# Nanobody mutations against a Mesorhizobium DUF6894 domain-containing protein

Target, a DUF6894 domain-containing protein from Mesorhizobium: MSNYRFEVIRNGQWLGDAWVDLGSLSEMRREALKALHDIAVDEMASSDLDETVTVSVHDEVGRPVYSATLSVSQTLPAIHHVGR

Starting nanobody, numbered sequentially: QVQLVESGGGLVQAGDSLRLSCAASGRTLSNYYMGWFRQALGKEREFVAVIIVGINLKYYTDSVKGRFTISRDNAKNTVYLQMNSLKPEDTAVYYCARGESFNPRTKSPPEEYIYWGQGTQVTVSS

The predicted pose of the binder on its target:
Amino acid sequence: MSNYRFEVIRNGQWLGDAWVDLGSLSEMRREALKALHDIAVDEMASSDLDETVTVSVHDEVGRPVYSATLSVSQTLPAIHHVGR
Amino acid sequence: QVQLVESGGGLVQAGDSLRLSCAASGRTLSNYYMGWFRQALGKEREFVAVIIVGINLKYYTDSVKGRFTISRDNAKNTVYLQMNSLKPEDTAVYYCARGESFNPRTKSPPEEYIYWGQGTQVTVSS
């Protein structure tokens, strides 16, 4: 088991971090991608803007060990526009 | 100290949806997780879902995957459990709980959660 610091940056803004105990680098990578997926589904569905989210992972001594970025470009009808 | 208050429980029919809320007050920590547990009559408290709040990482017990969704609103310091396609087997008192160091391999048993809410009853009739 190793302890990794996950960090989320959305549109250039730091949103939060957490320490997660994981048993392998493969597991760490899978959980980082899962966090990106969950953010996209949960956060971006309520946003009309283009979005960029990065999950960065560091080991216990602060070395970067993984980073993944998801970018979404959205084309919506004008925000004052749609009779929903 | 942290206080947790659940709301949103009730009586519904099978197939219906409910949304539970867990509002937290007191000290906010950046490295915390919030979970939902449930306890049916005569049974032990069992894990339902958890969110590692700072990074939106989520886990579910198998019987609720695809039906329940845990989410957060950091501005309101609130965690939600959206429960869709409810079944009579989901009938229980639902508790929210908060812990500080999450380990997905140990399935963070109830003993690792530090703060607990008072519970909210969910009853699903056939």

All structures and binding changes here are computed predictions, not laboratory measurements.

## CDR2 and CDR3 against the helix and strands

Problem: What follows from giving the nanobody arginine in place of Lys58 (CDR2) and leucine in place of Pro109 (CDR3)?

Solution: Predicted affinity rises, and this becomes the baseline. Arg58 keeps lysine's backbone hydrogen bond to target Lys34 and salt bridge to Asp42, adding a backbone bond to Asp38 and a bridge to Glu43. Arginine's broad charged tip plausibly suits this acidic helix, though neighboring contacts also shift. Position 109 makes no lasting contact either way.

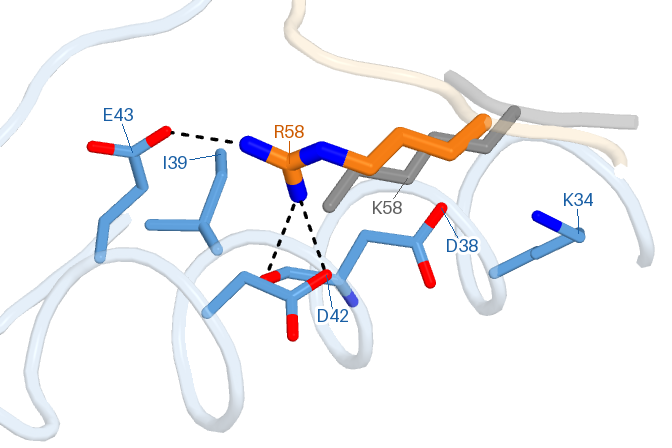
Arginine (orange) in place of Lys58 (gray), with target Lys34, Asp38, Asp42 and Glu43 (blue). These views use one predicted model apiece and draw its polar contacts as dashes; the text counts only contacts that most of the models share.

Problem: How does the baseline take glycine in place of Leu57, leucine in place of Phe102 and isoleucine in place of Arg105?

Solution: It is predicted to bind far worse, with no reliable pose. Leu57 rests on target Lys34 and Ala35, Phe102 pairs backbones with Asp21, and Arg105 bridges to Glu27. Isoleucine cannot form that salt bridge, but the blame cannot be apportioned.

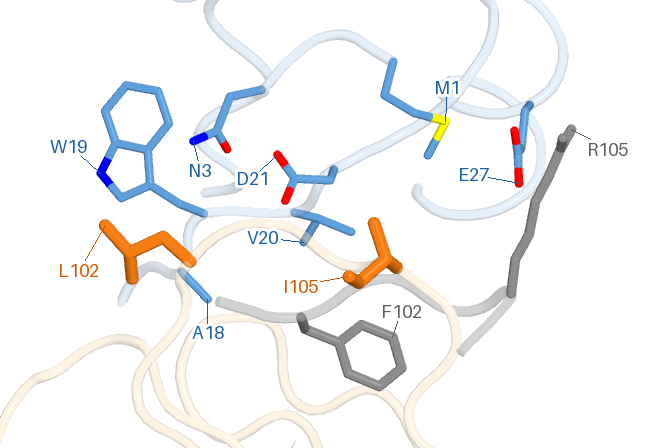
Leucine and isoleucine in place of Phe102 and Arg105, overlaid on the earlier pose near target Asp21 and Glu27.

Problem: What about glutamine in place of Ile55 and glutamate in place of Arg105?

Solution: Predicted affinity falls sharply, and the pose becomes uncertain. Glutamine probably suits Ile55's largely hydrophobic patch (target Phe6, Val8, Asp17 and Ala18) poorly, while glutamate could repel target Glu27.

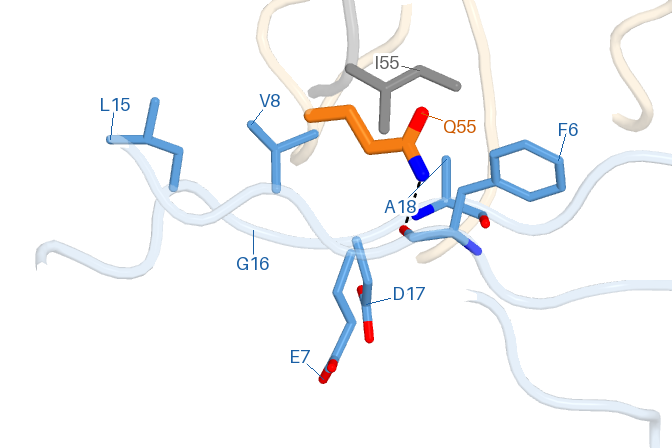
Glutamine in place of Ile55, near target Phe6, Val8, Asp17 and Ala18.

Problem: How does CDR2 fare with tyrosine in place of Gly54 and phenylalanine in place of Leu57?

Solution: The pair is expected to hurt greatly, and no dependable complex emerges. Gly54 grazes target Val8 and Leu15 through Asp17, while Leu57 meets the helix, so either ring may lack room.

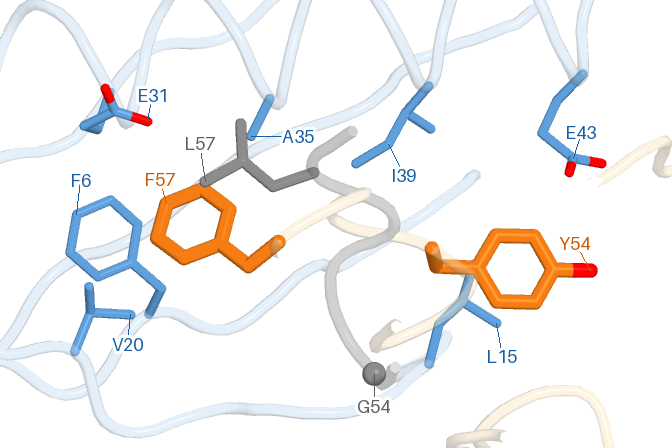
Tyrosine and phenylalanine in place of Gly54 and Leu57, near target Phe6, Leu15 and Ala35.

Problem: What comes of phenylalanine in place of Tyr59 and glycine in place of Asn103?

Solution: Predicted affinity decreases, and the pose is unreliable. Phenylalanine lacks the hydroxyl for Tyr59's hydrogen bond to target Glu31, and glycine removes a side chain lying against target Asp21. Either loss could matter.

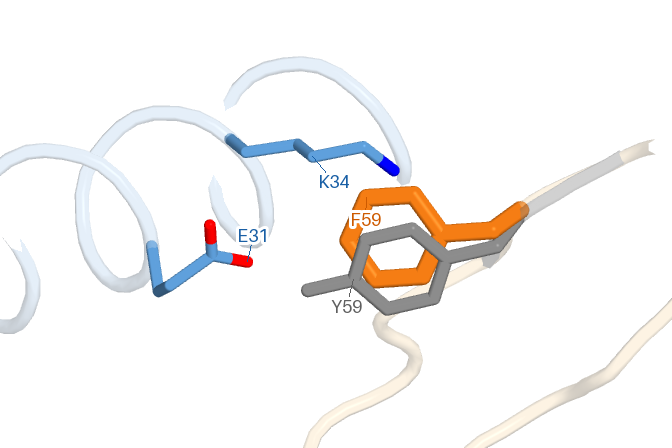
Phenylalanine in place of Tyr59, overlaid on the earlier pose beside target Glu31 and Lys34.

## The strand around target Trp19 and the helix around Ala35

Problem: What does arginine in place of Asn31 do in CDR1?

Solution: This trial is predicted to bind worse. Asn31 fits against target Ala18 and Trp19, whereas arginine keeps only Trp19, suggesting it is too long to sit snugly.

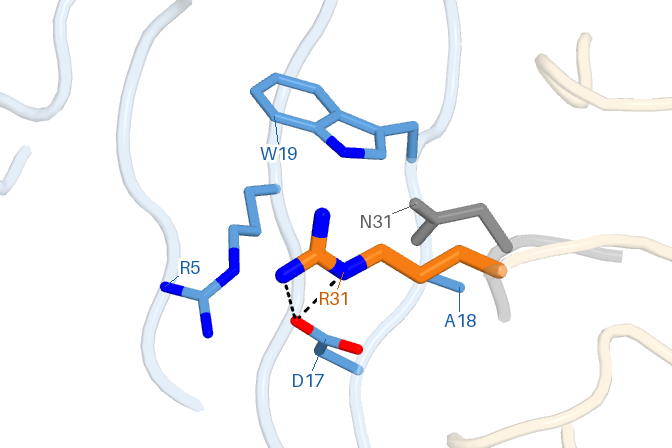
Arginine in place of Asn31, near target Ala18 and Trp19.

Problem: What does alanine in place of Leu57 do in CDR2?

Solution: Predicted affinity increases, giving a new baseline. Alanine gives up target Lys34 but keeps Ala35. Nanobody Ile55 now reaches Ala35 too, Ser101 hydrogen-bonds to target Asn3, and Phe102 pairs backbones with target Trp19. The smaller side chain may let the nanobody settle closer.

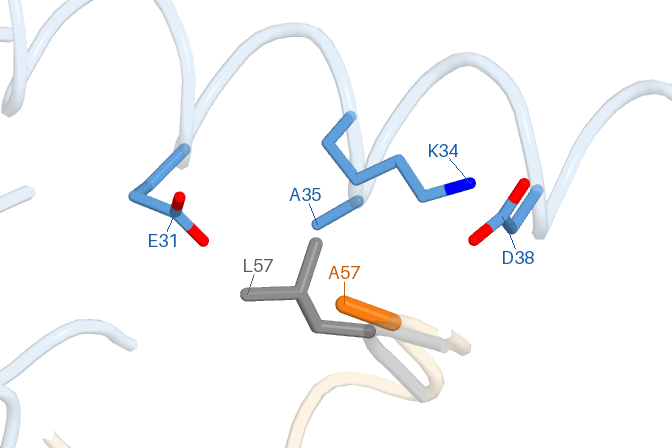
Alanine in place of Leu57, near target Lys34 and Ala35.

## CDR3 and its flanking contacts

Problem: What happens with isoleucine in place of Pro104?

Solution: Predicted affinity falls steeply, without a trustworthy pose. Pro104 nestles against target Leu22 and Glu31. Isoleucine is also nonpolar, so proline's compact shape or its restraint on the loop probably matters.

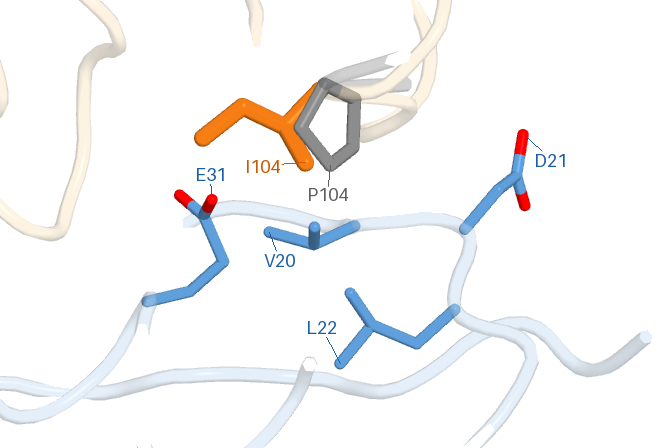
Isoleucine in place of Pro104, overlaid on the earlier pose near target Leu22 and Glu31.

Problem: What about tyrosine in place of Asn31 and glutamine in place of Tyr59?

Solution: The design is predicted to bind much worse and cannot be placed reliably. Tyr31 may crowd target Ala18 and Trp19, while Gln59 may not reproduce tyrosine's hydrogen bond to target Glu31 and packing against Lys34.

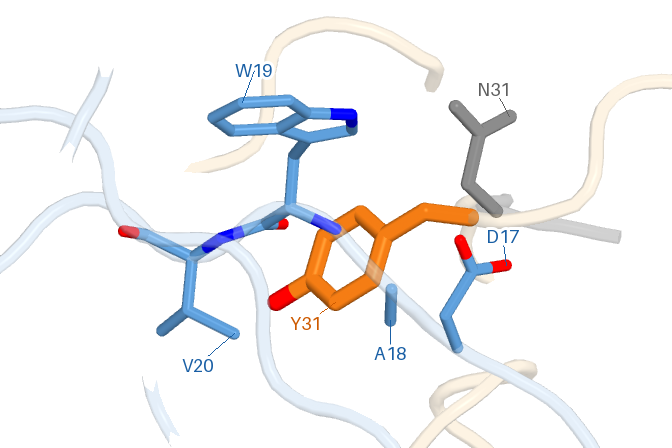
Tyrosine in place of Asn31, overlaid on the earlier pose near target Ala18 and Trp19.

Problem: How do lysine in place of Asn103 and threonine in place of Arg105 fare?

Solution: They are expected to hurt badly, leaving the pose in doubt. Threonine cannot form the salt bridge to target Glu27, and lysine may fit less well than asparagine against target Asp21.

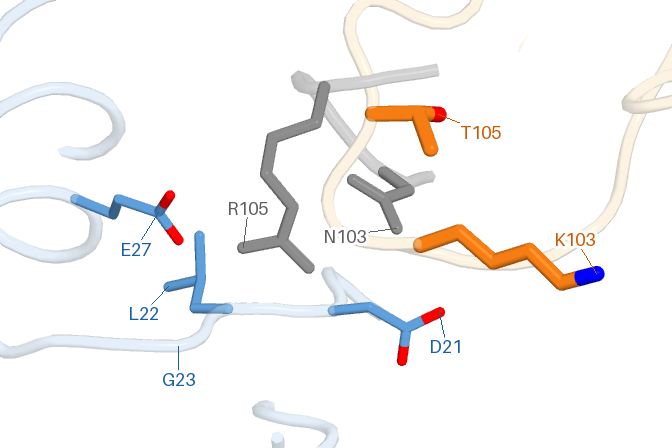
Lysine and threonine in place of Asn103 and Arg105, overlaid on the earlier pose near target Asp21 and Glu27.

Problem: What does arginine in place of Asn103 do alone?

Solution: Predicted affinity decreases greatly, again without a convincing pose. A positive charge beside target Asp21 looks attractive, but fit apparently matters more than charge here.

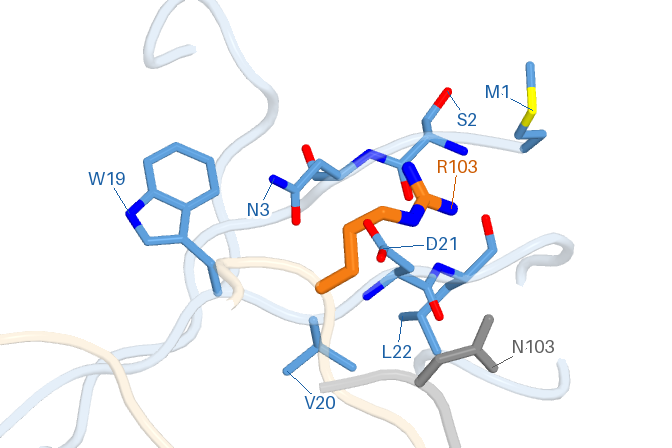
Arginine in place of Asn103, overlaid on the earlier pose near target Asp21.

## The acidic helix and neighboring strands

Problem: What follows from glycine in place of Asn56 in CDR2?

Solution: The mutation is expected to help and joins the baseline. Asparagine's hydrogen bond to target Glu43 disappears, and glycine only brushes Asp38. Nanobody Arg58, however, regains its salt bridge to Glu43, perhaps because asparagine no longer competes for it.

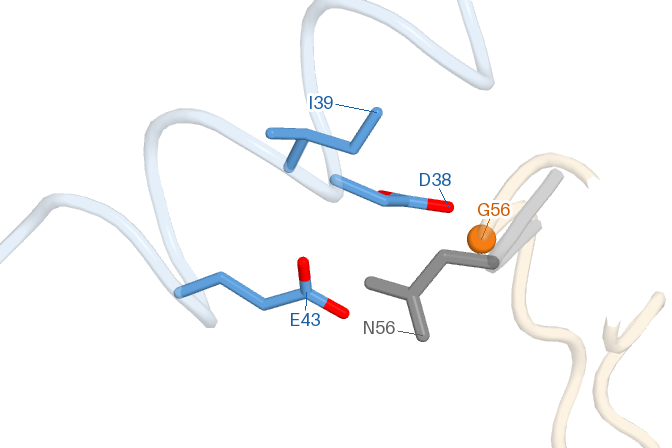
Glycine in place of Asn56, near target Asp38 and Glu43.

Problem: What about arginine in place of Asn31 with leucine in place of Ala57?

Solution: Predicted affinity falls a long way. Arg31 trades target Ala18 and Trp19 for a glancing contact with Asp17. Leu57 still meets target Ala35, but framework Arg72 loses a salt bridge to target Glu43. Both mutations go against the earlier single-mutation results.

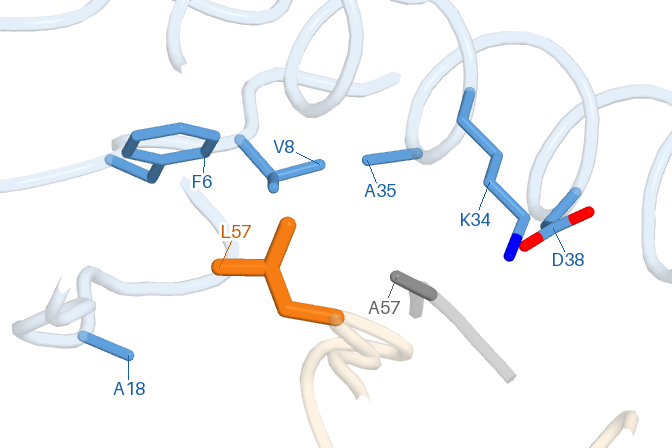
Leucine in place of Ala57, near target Lys34, Ala35 and Asp38.

Problem: How do tryptophan in place of Ile52 and phenylalanine in place of Arg58 fare?

Solution: This pair is predicted to bind far worse, with no credible pose. Ile52 only skims target Ala18, but tryptophan may be too bulky there. Phenylalanine's ring offers target Asp42 and Glu43 neither charge nor a hydrogen bond.

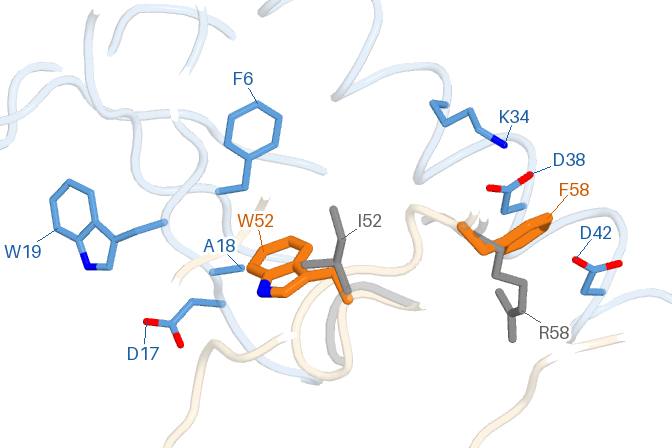
Tryptophan and phenylalanine in place of Ile52 and Arg58, overlaid on the earlier pose near target Ala18 and Asp42.

Problem: What comes of lysine in place of Arg58 and tryptophan in place of Phe102?

Solution: Predicted affinity decreases. Trp102 preserves backbone pairing with target Trp19 and Asp21 and adds packing on Val20. Lysine keeps the salt bridge to target Asp42 but loses Glu43 and arginine's packing on both, a plausible cause.

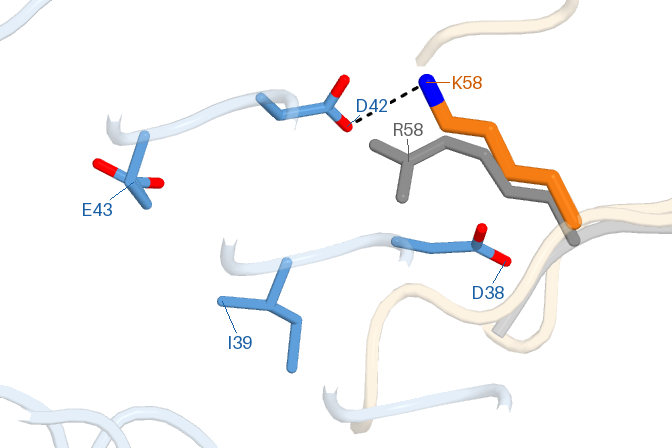
Lysine in place of Arg58, near target Asp42 and Glu43.

Problem: What about glycine in place of Asn31, tyrosine in place of Arg58 and threonine in place of Ser101?

Solution: Predicted affinity is about unchanged, so the baseline stays. Gly31 swaps its packing for a backbone bond with target Asp17. Tyr58 loses both salt bridges but lies against target Asp38 and Asp42, hydrogen-bonding to the latter. Thr101 exchanges a hydrogen bond to target Asp21 for packing on Trp19 and Val20. Gains and losses may cancel.

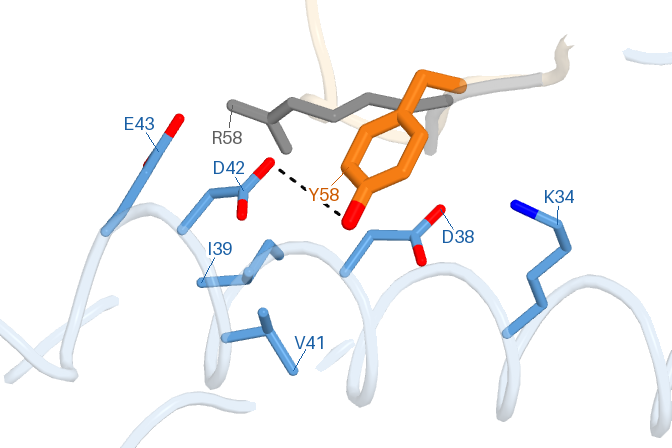
Tyrosine in place of Arg58, near target Asp38, Asp42 and Glu43.

Problem: What happens with arginine in place of Gly56, asparagine in place of Ser101 and arginine in place of Lys107?

Solution: Predicted affinity rises, and all three are kept. Where glycine hardly made contact, Arg56 lies along target Leu15 and Ile39 and bridges to Glu43, while nanobody Arg72 loses that partner. Asn101 hydrogen-bonds to target Asn3 instead of Asp21, and position 107 still lacks a stable contact. Arg56 looks the likeliest contributor, but is not tested alone.

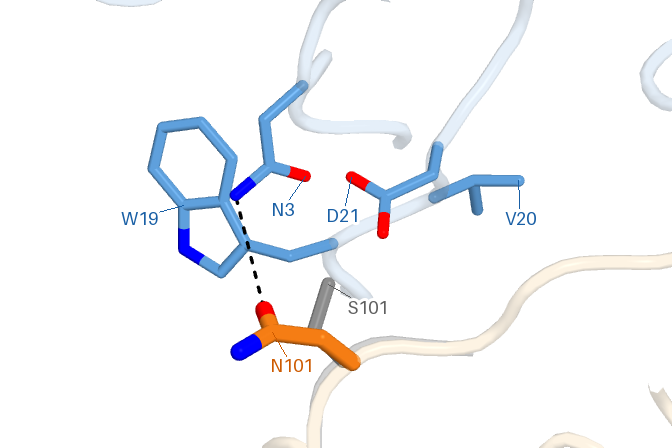
Asparagine in place of Ser101, near target Asn3 and Asp21.

## The whole interface

The best design carries Arg56, Ala57, Arg58, Asn101, Arg107 and Leu109. It has a confidently modelled interface and is predicted to bind far better than the start.

Final sequence: QVQLVESGGGLVQAGDSLRLSCAASGRTLSNYYMGWFRQALGKEREFVAVIIVGIRARYYTDSVKGRFTISRDNAKNTVYLQMNSLKPEDTAVYYCARGENFNPRTRSLPEEYIYWGQGTQVTVSS

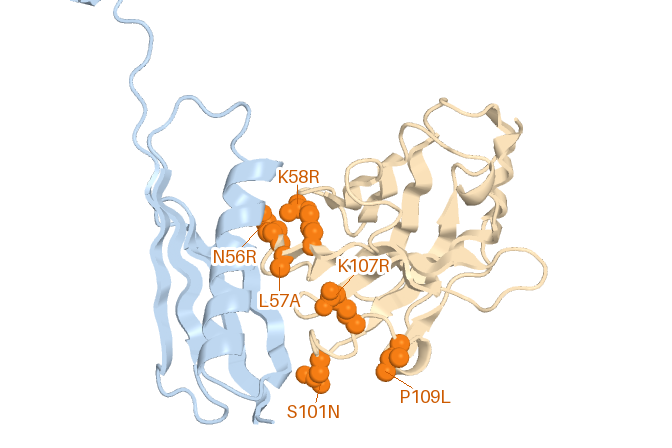
The final complex, with the target pale blue, the nanobody pale orange and side chains differing from the start as orange spheres.

Along the target's helix, the predictions favor arginines at nanobody positions 56 and 58 facing Asp42 and Glu43, with a small alanine between them against Ala35. Tyrosine at 58 is tolerated in one combination. Hydrophobic Ile55 covers target Phe6, Val8 and Ala18, and Tyr59 hydrogen-bonds to target Glu31.

Along the strand, they favor a compact residue at 31, backbone pairing from 102 to target Trp19 and Asp21, and keeping Asn103 and Pro104, with Arg105 facing target Glu27.

The clearest things to avoid are arginine at 31 or 103, leucine at 57 and isoleucine at 104. Rings at 52 or 54 and replacements of Ile55, Tyr59 or Arg105 also look unfavorable, though these are tested only in combinations.